Side-chain substitutions in a minibinder for the UPF0311 protein KA388_00275

The surface covered by this binder was a patch of methionines and phenylalanines, drawn from strands, loops and a short helical stretch and bordered by several arginines. It belonged to the UPF0311 protein KA388_00275 from Pseudomonadota, and the binder was a helical miniprotein of 65 residues. All structures here were modeled, and the effects on binding were computed without any experimental test.

Target sequence: MQTLQSTPLMVLKLNVSFAEMIDIGSTPVGRRRIVPVSGGQFSGARLNGIVRPGGADWVLNRADGVMLVDVRLTLETDDKVLIYLSYQGSFRATPDVMLRFARGERLDDKEYQLRTVARFETGDARYRWLTDMLVVGAGLQRAEGVEYHLFEIL

Starting binder: SAEAEAEMQTPEYKKRYEKVKKAVKKRAKESGQDPAFALFWMDHVIDDWVNLLGMTPSEVLELIG

Structure prediction before any mutation:
Amino acid sequence: MQTLQSTPLMVLKLNVSFAEMIDIGSTPVGRRRIVPVSGGQFSGARLNGIVRPGGADWVLNRADGVMLVDVRLTLETDDKVLIYLSYQGSFRATPDVMLRFARGERLDDKEYQLRTVARFETGDARYRWLTDMLVVGAGLQRAEGVEYHLFEIL
Amino acid sequence: SAEAEAEMQTPEYKKRYEKVKKAVKKRAKESGQDPAFALFWMDHVIDDWVNLLGMTPSEVLELIG
Repeated sequence: MQTLQSTPLMVLKLNVSFAEMIDIGSTPVGRRRIVPVSGGQFSGARLNGIVRPGGADWVLNRADGVMLVDVRLTLETDDKVLIYLSYQGSFRATPDVMLRFARGERLDDKEYQLRTVARFETGDARYRWLTDMLVVGAGLQRAEGVEYHLFEIL
Repeated sequence: SAEAEAEMQTPEYKKRYEKVKKAVKKRAKESGQDPAFALFWMDHVIDDWVNLLGMTPSEVLELIG
């Protein structure tokens, strides 16, 4: 059986606007809530810049209890290239951890798992190498929003 | 369920929900957590546990406190 290898790509720090969330409510596919991303920054060996406003997470509370994330962002590099980032994933935790979040507690990074898969698009040759890359991520709750550690699948 | 949705529309439930909401926001601020993030999770847990575990909305609110 073969294994996959990965290498760090970037750290993505999102400023998430939960106060401006739009609650669509219960639909046949689950409860839909849309959480704006107001900004942020990213850094890595080959990628550095800011997150433009206008992105969001189209969150779904699936009927079987899984929270799905579905995020679309515009990134702007330090050398002014625009990159479209799209990622999807799921949040997993024990019922006790979920209850403690619901009560307003801060939790350790190891008590939950937010895992994602990401794709990039850009029209600029300097960053075209991103467009064929398969990327996975681990998300961590932070005071300002969510911090994702992204990894290139080799 | 129809029963859970009906309960959530009652004035009694809405009053209780607002009381718990205030408590959650207070605990979030005291722990250094964004109150809006905490409320996002409060609503998730209510929705999830009513639908998946068959609890009443009031029972979930009692656990959250």

The binder laid its third helix across the patch, while its second and fourth helices met the edge around target R103 and G104. Each step made one substitution in the working design, meaning the best variant so far, and was judged against it.

1. D47E lengthened an acidic side chain on the third helix that rested against target R31. The substitution was computed to be favorable and entered the working design. The glutamate formed a salt bridge with target R31 and a hydrogen bond to S26, although binder F40 lost touch with target V35 and V59. The extra reach probably suited this polar rim.

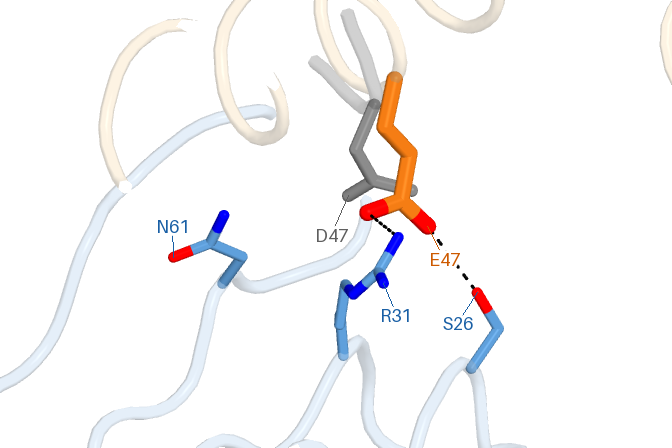
D47E beside target S26, R31 and N61, with the old side chain in gray, the new one in orange and target residues in blue. In every panel, a dashed line is a polar contact in that particular model; the text follows the consensus of the predictions, so the two can differ.

2. F37K put a lysine in place of a third-helix phenylalanine that lay against target F18, F101 and Q141. It was computed to be strongly unfavorable, and F37 stayed. The variant could not be placed on the target with confidence. A charged group was presumably a poor partner for the two aromatic rings.

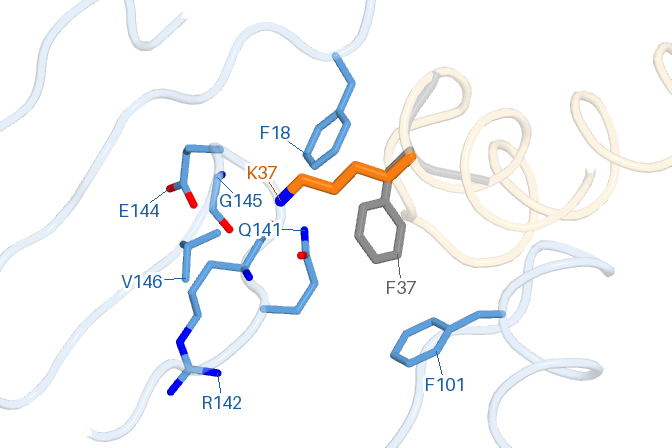
F37K laid onto the earlier design's pose, among target residues including F18, F101 and Q141.

3. D34A trimmed a residue in the loop before the third helix that only grazed target F18 and A143. The computed effect was neutral, so the aspartate remained. Alanine settled against target A143, and neighboring binder residues gained some contacts and lost others, perhaps an even trade.

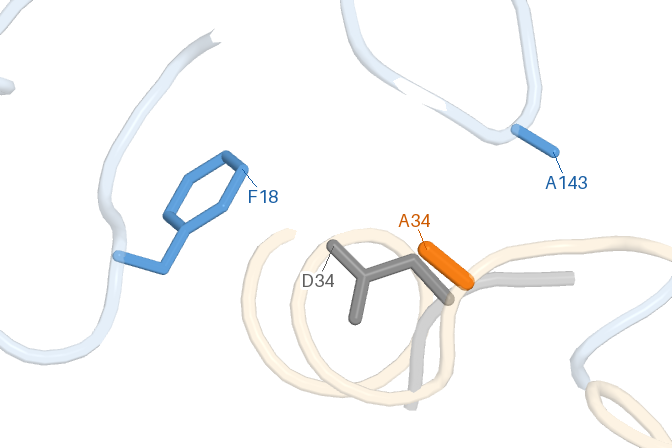
D34A near target F18 and A143.

4. A28Q enlarged a second-helix alanine that lightly touched target G104. This came out as highly unfavorable in the computation and was dropped. Glutamine pressed against G104, and binder S31 exchanged its hydrogen bond to that residue's backbone for one to target R106. There was probably too little room for a long side chain so near the target's main chain.

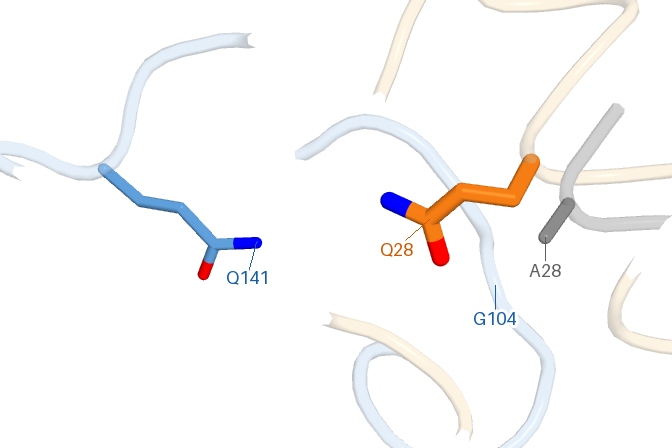
A28Q with target G104 and Q141.

5. W41N placed a small amide on the third helix, where tryptophan had contacted target M67, F91, M98, F101 and A102. The computed result was severely unfavorable, and the working design kept W41. No reliable bound arrangement emerged. Asparagine was likely too short and too polar for this greasy hollow.

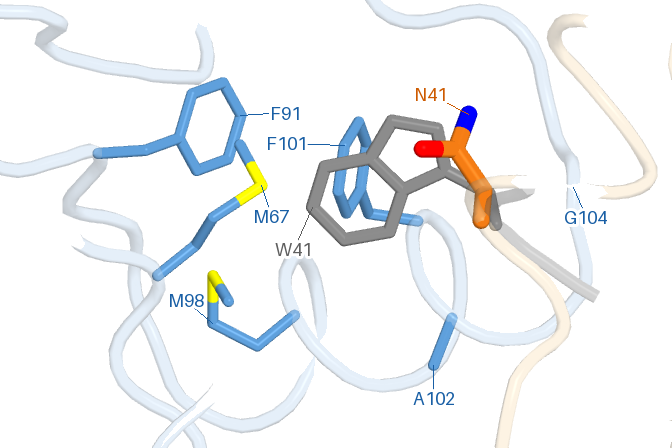
W41N amid target M67, F91, M98, F101 and A102.

6. R27V replaced a second-helix arginine that lay along target R103 and hydrogen-bonded to its backbone. Valine was computed to be unfavorable and was set aside. It touched target R103 and G104, but its side chain could not donate a hydrogen bond, which may explain the cost. Binder Q33 also lost contact with target R106.

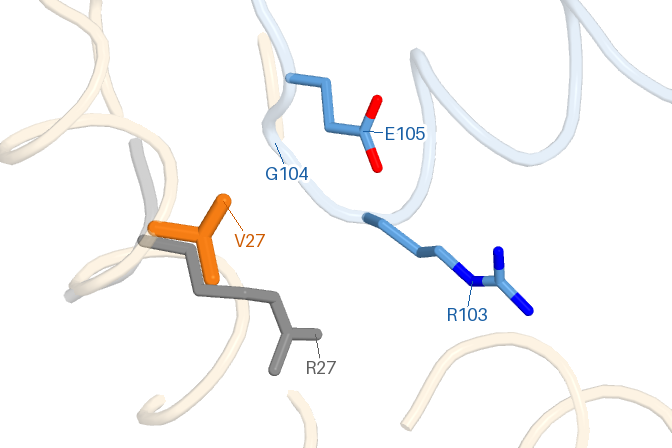
R27V next to target R103, G104 and E105.

7. I64E introduced a charge on the fourth helix, where isoleucine leaned on target A102 and R103. By a wide margin, the substitution was computed to be unfavorable, and I64 was retained. Glutamate kept only the A102 contact and formed no salt bridge with R103. The spot seemed to call for nonpolar packing, despite the positive charge nearby.

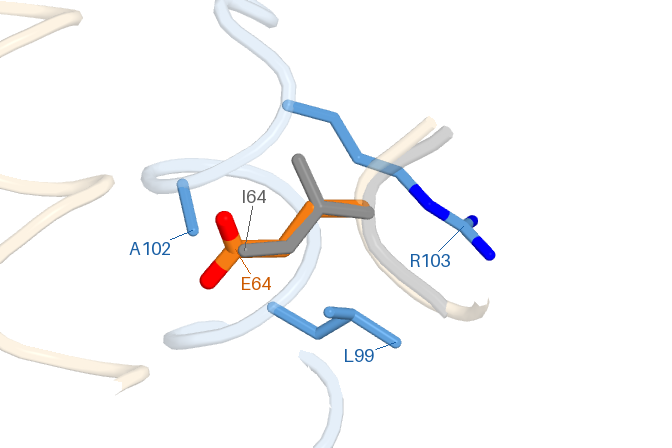
I64E facing target L99, A102 and R103.

8. W41M exchanged the tryptophan lying among target M67, F91, M98, F101 and A102 for a methionine. This was computed to be favorable and was carried forward alongside D47E. Methionine kept the contacts with M67, M98 and F101, and binder F40 regained target V59. Although it touched fewer residues, a flexible nonpolar chain may have fitted the hollow more comfortably than a rigid double ring.

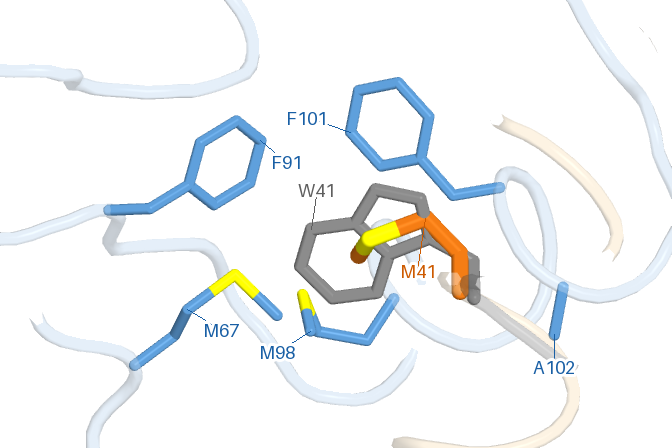
W41M with target M67, F91, M98, F101 and A102.

9. A23V added bulk at a second-helix position that had no consistent contact with the target. Predicted binding was essentially unchanged, and alanine stayed. Valine made no lasting contact either, so the position probably lay outside the interface.

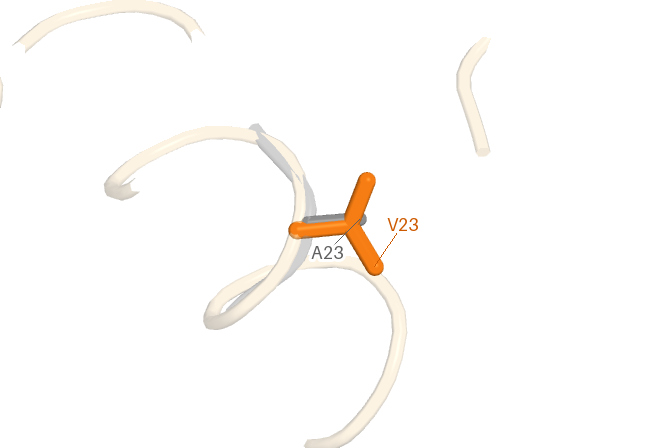
A23V, with no target residue close enough to be drawn.

10. A38L enlarged a third-helix alanine that just brushed target F101, A102 and G104. The computed effect was strongly unfavorable, so leucine was rejected. It lodged against target G104, while binder V24, A28 and F40 lost interactions with target R103, G104 and R33, respectively. New polar contacts appeared elsewhere, but the pattern suggested a wedge that shifted the binder on its site.

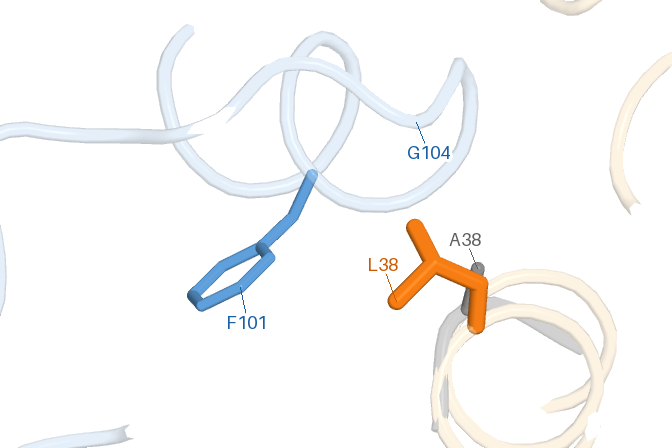
A38L close to target F101 and G104.

11. I64W brought a large aromatic ring to the position where isoleucine contacted target A102 and R103 and, through its backbone, hydrogen-bonded to R103. It was computed to be unfavorable and was not kept. Tryptophan additionally reached target L99 and bonded to the backbone of A102, but binder R27, S31 and F40 all lost hydrogen bonds to the target. Its local gains apparently came at the expense of the wider fit.

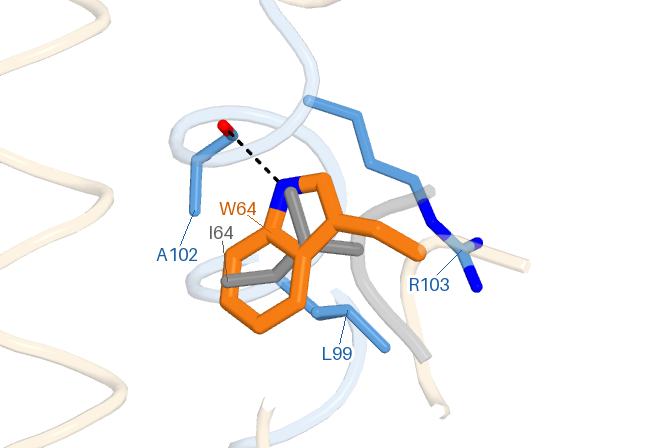
I64W against target L99, A102 and R103.

12. E47R reversed the charge of the glutamate that paired with target R31 and hydrogen-bonded to S26. The reversal was computed to be about neutral, and E47 remained. Arginine lost both interactions and put a positive charge near R31, so the contacts did not explain the result. Side-chain length may have mattered more here than charge.

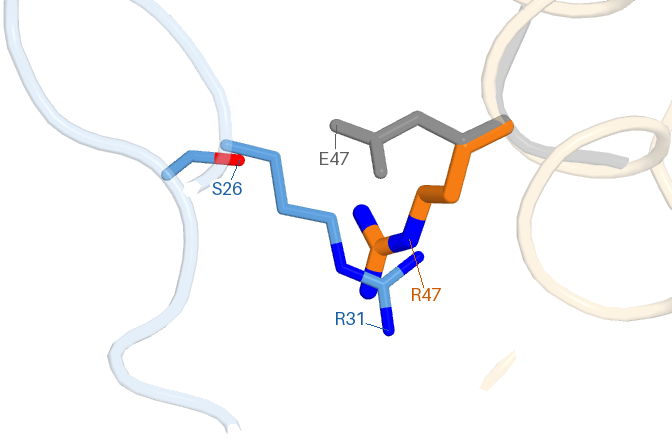
E47R near target S26 and R31.

13. A36M extended a third-helix alanine that sat on target F18 and A19. The computation showed no appreciable change, leaving the working design as it was. Methionine touched the same residues, and its added length seemed to find nothing more to cover.

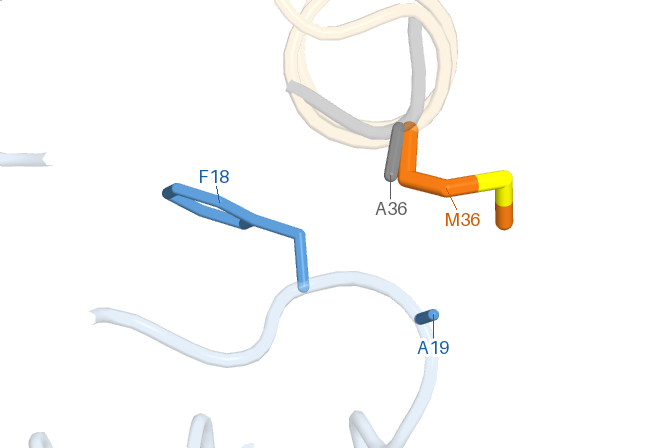
A36M beside target F18 and A19.

14. L52A shortened a leucine, late in the third helix, that rested on target D64. This was computed to be neutral and was not adopted. Alanine only skimmed target A63 and D64, while binder Q33 picked up contacts with target G104, E105 and Q141. A leucine lying against an aspartate had probably contributed little.

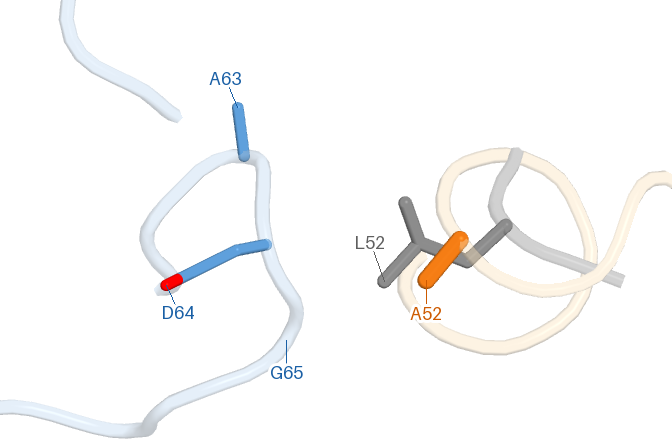
L52A by target A63, D64 and G65.

15. L52K gave the same position, with its leucine against target D64, a positive charge. Predicted binding hardly moved, and L52 stayed. Lysine made only glancing contact with D64 and no salt bridge, perhaps because a flexible charged chain at the edge was equally well served by water.

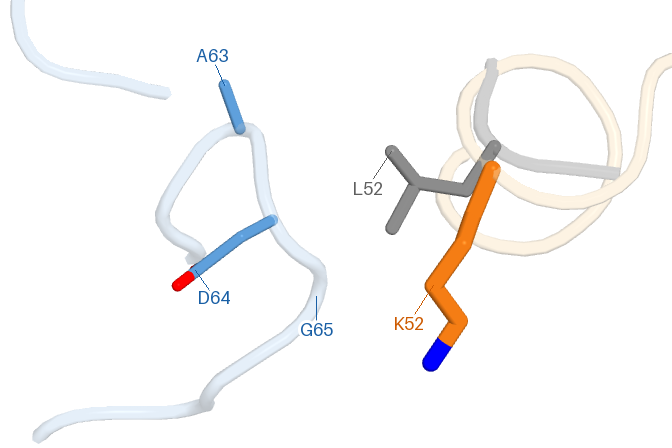
L52K by target A63, D64 and G65.

16. H44V replaced a third-helix histidine that hydrogen-bonded to target N61 and also touched M67 and M98. Valine was computed to be favorable, and it joined E47 and M41 in the working design. It lay against N61 and M67 without the hydrogen bond. Binder E47 gained a salt bridge with target R33, while binder F40 lost its backbone bond to that arginine and its contact with target V59. A compact nonpolar group may have better suited the methionine-rich surroundings.

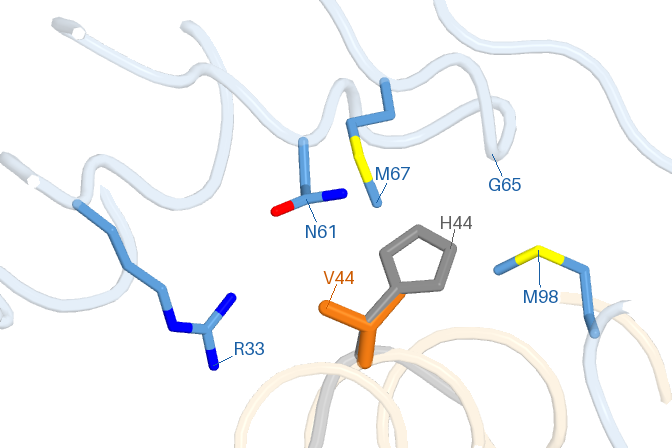
H44V among target R33, N61, G65, M67 and M98.

17. F37E placed an acid where phenylalanine met target F18, F101 and Q141. The computed outcome was unfavorable, and phenylalanine was kept. Glutamate still touched both rings and hydrogen-bonded to Q141, but binder M42 and I64 lost contact with target A102. The new bond probably could not repay the loss of aromatic packing and the cost of shielding a charge from water.

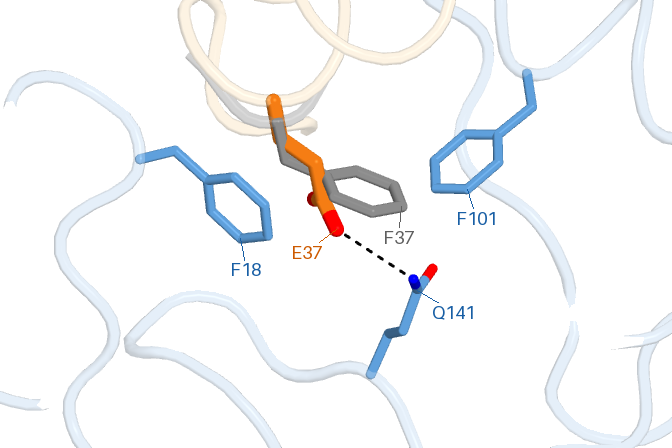
F37E with target F18, F101 and Q141.

18. G32P stiffened the loop after the second helix, at a glycine in faint contact with target R106 and A143. It was computed to make no real difference, so glycine remained. Proline rested on target A143, a peripheral contact that seemed to add little.

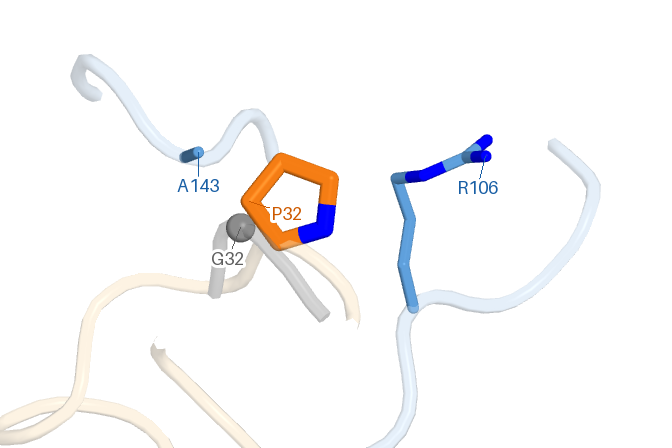
G32P near target R106 and A143.

19. G32A added a methyl group to that glycine, still at the fringe of target R106 and A143. The computed effect was neutral, and the working design was unchanged. Alanine touched them just as lightly. Binder S31, V44 and E47 each lost an interaction, and the contacts left it unclear why that carried no evident cost.

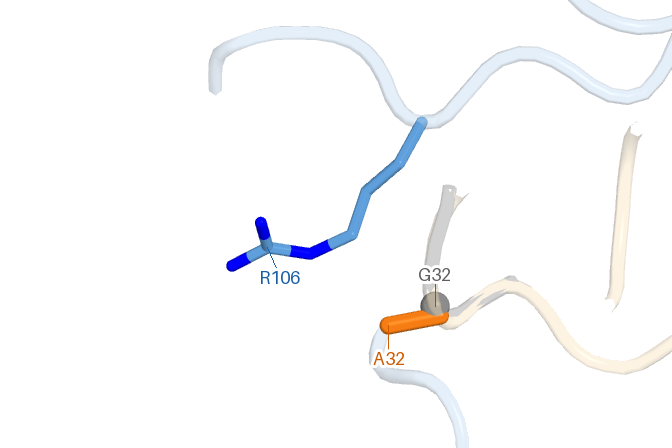
G32A next to target R106.

The best design of the series was D47E+W41M+H44V. Its interface was modeled with confidence, and its binding was computed to be far more favorable than that of the start.

Final binder: SAEAEAEMQTPEYKKRYEKVKKAVKKRAKESGQDPAFALFMMDVVIEDWVNLLGMTPSEVLELIG

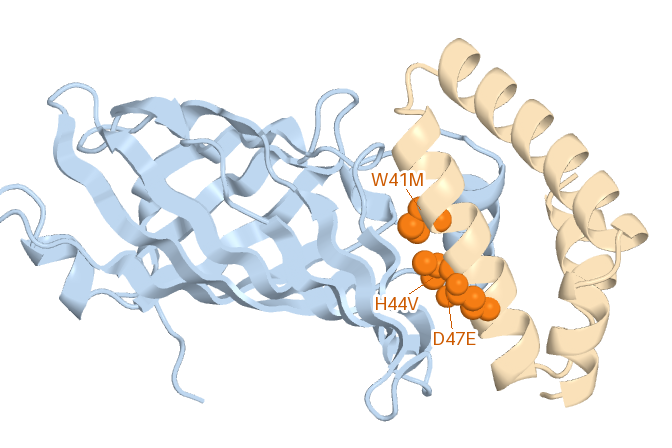
The final complex, with the target in pale blue, the binder in pale orange and the side chains from D47E+W41M+H44V as orange spheres.

Taken together, the predictions favored a nonpolar face on the binder's third helix. Position 37 did best as phenylalanine against target F18 and F101, and worse with either charge. Position 41 preferred methionine to tryptophan among target M67, M98 and F101, and fared very poorly with the small, polar asparagine. Position 44 preferred compact valine to histidine beside target N61 and M67. Binder F40, V45 and W49 extended this face but were never varied. At the rim near target R31, position 47 did better with glutamate than aspartate, yet arginine served about as well, suggesting a need for reach more than for a particular charge.

Around target A102, R103 and G104, the predictions favored a close fit: alanines at binder positions 28 and 38, an arginine at 27 to hydrogen-bond to the target backbone, and a medium-sized nonpolar isoleucine at 64. Binder positions 23, 32, 34, 36 and 52 tolerated the substitutions tried without benefiting from them. The changes to avoid, by these predictions, were charged or small polar side chains at 37 and 41, an acid at 64, loss of the hydrogen bond from 27, and extra bulk at 28, 38 or 64.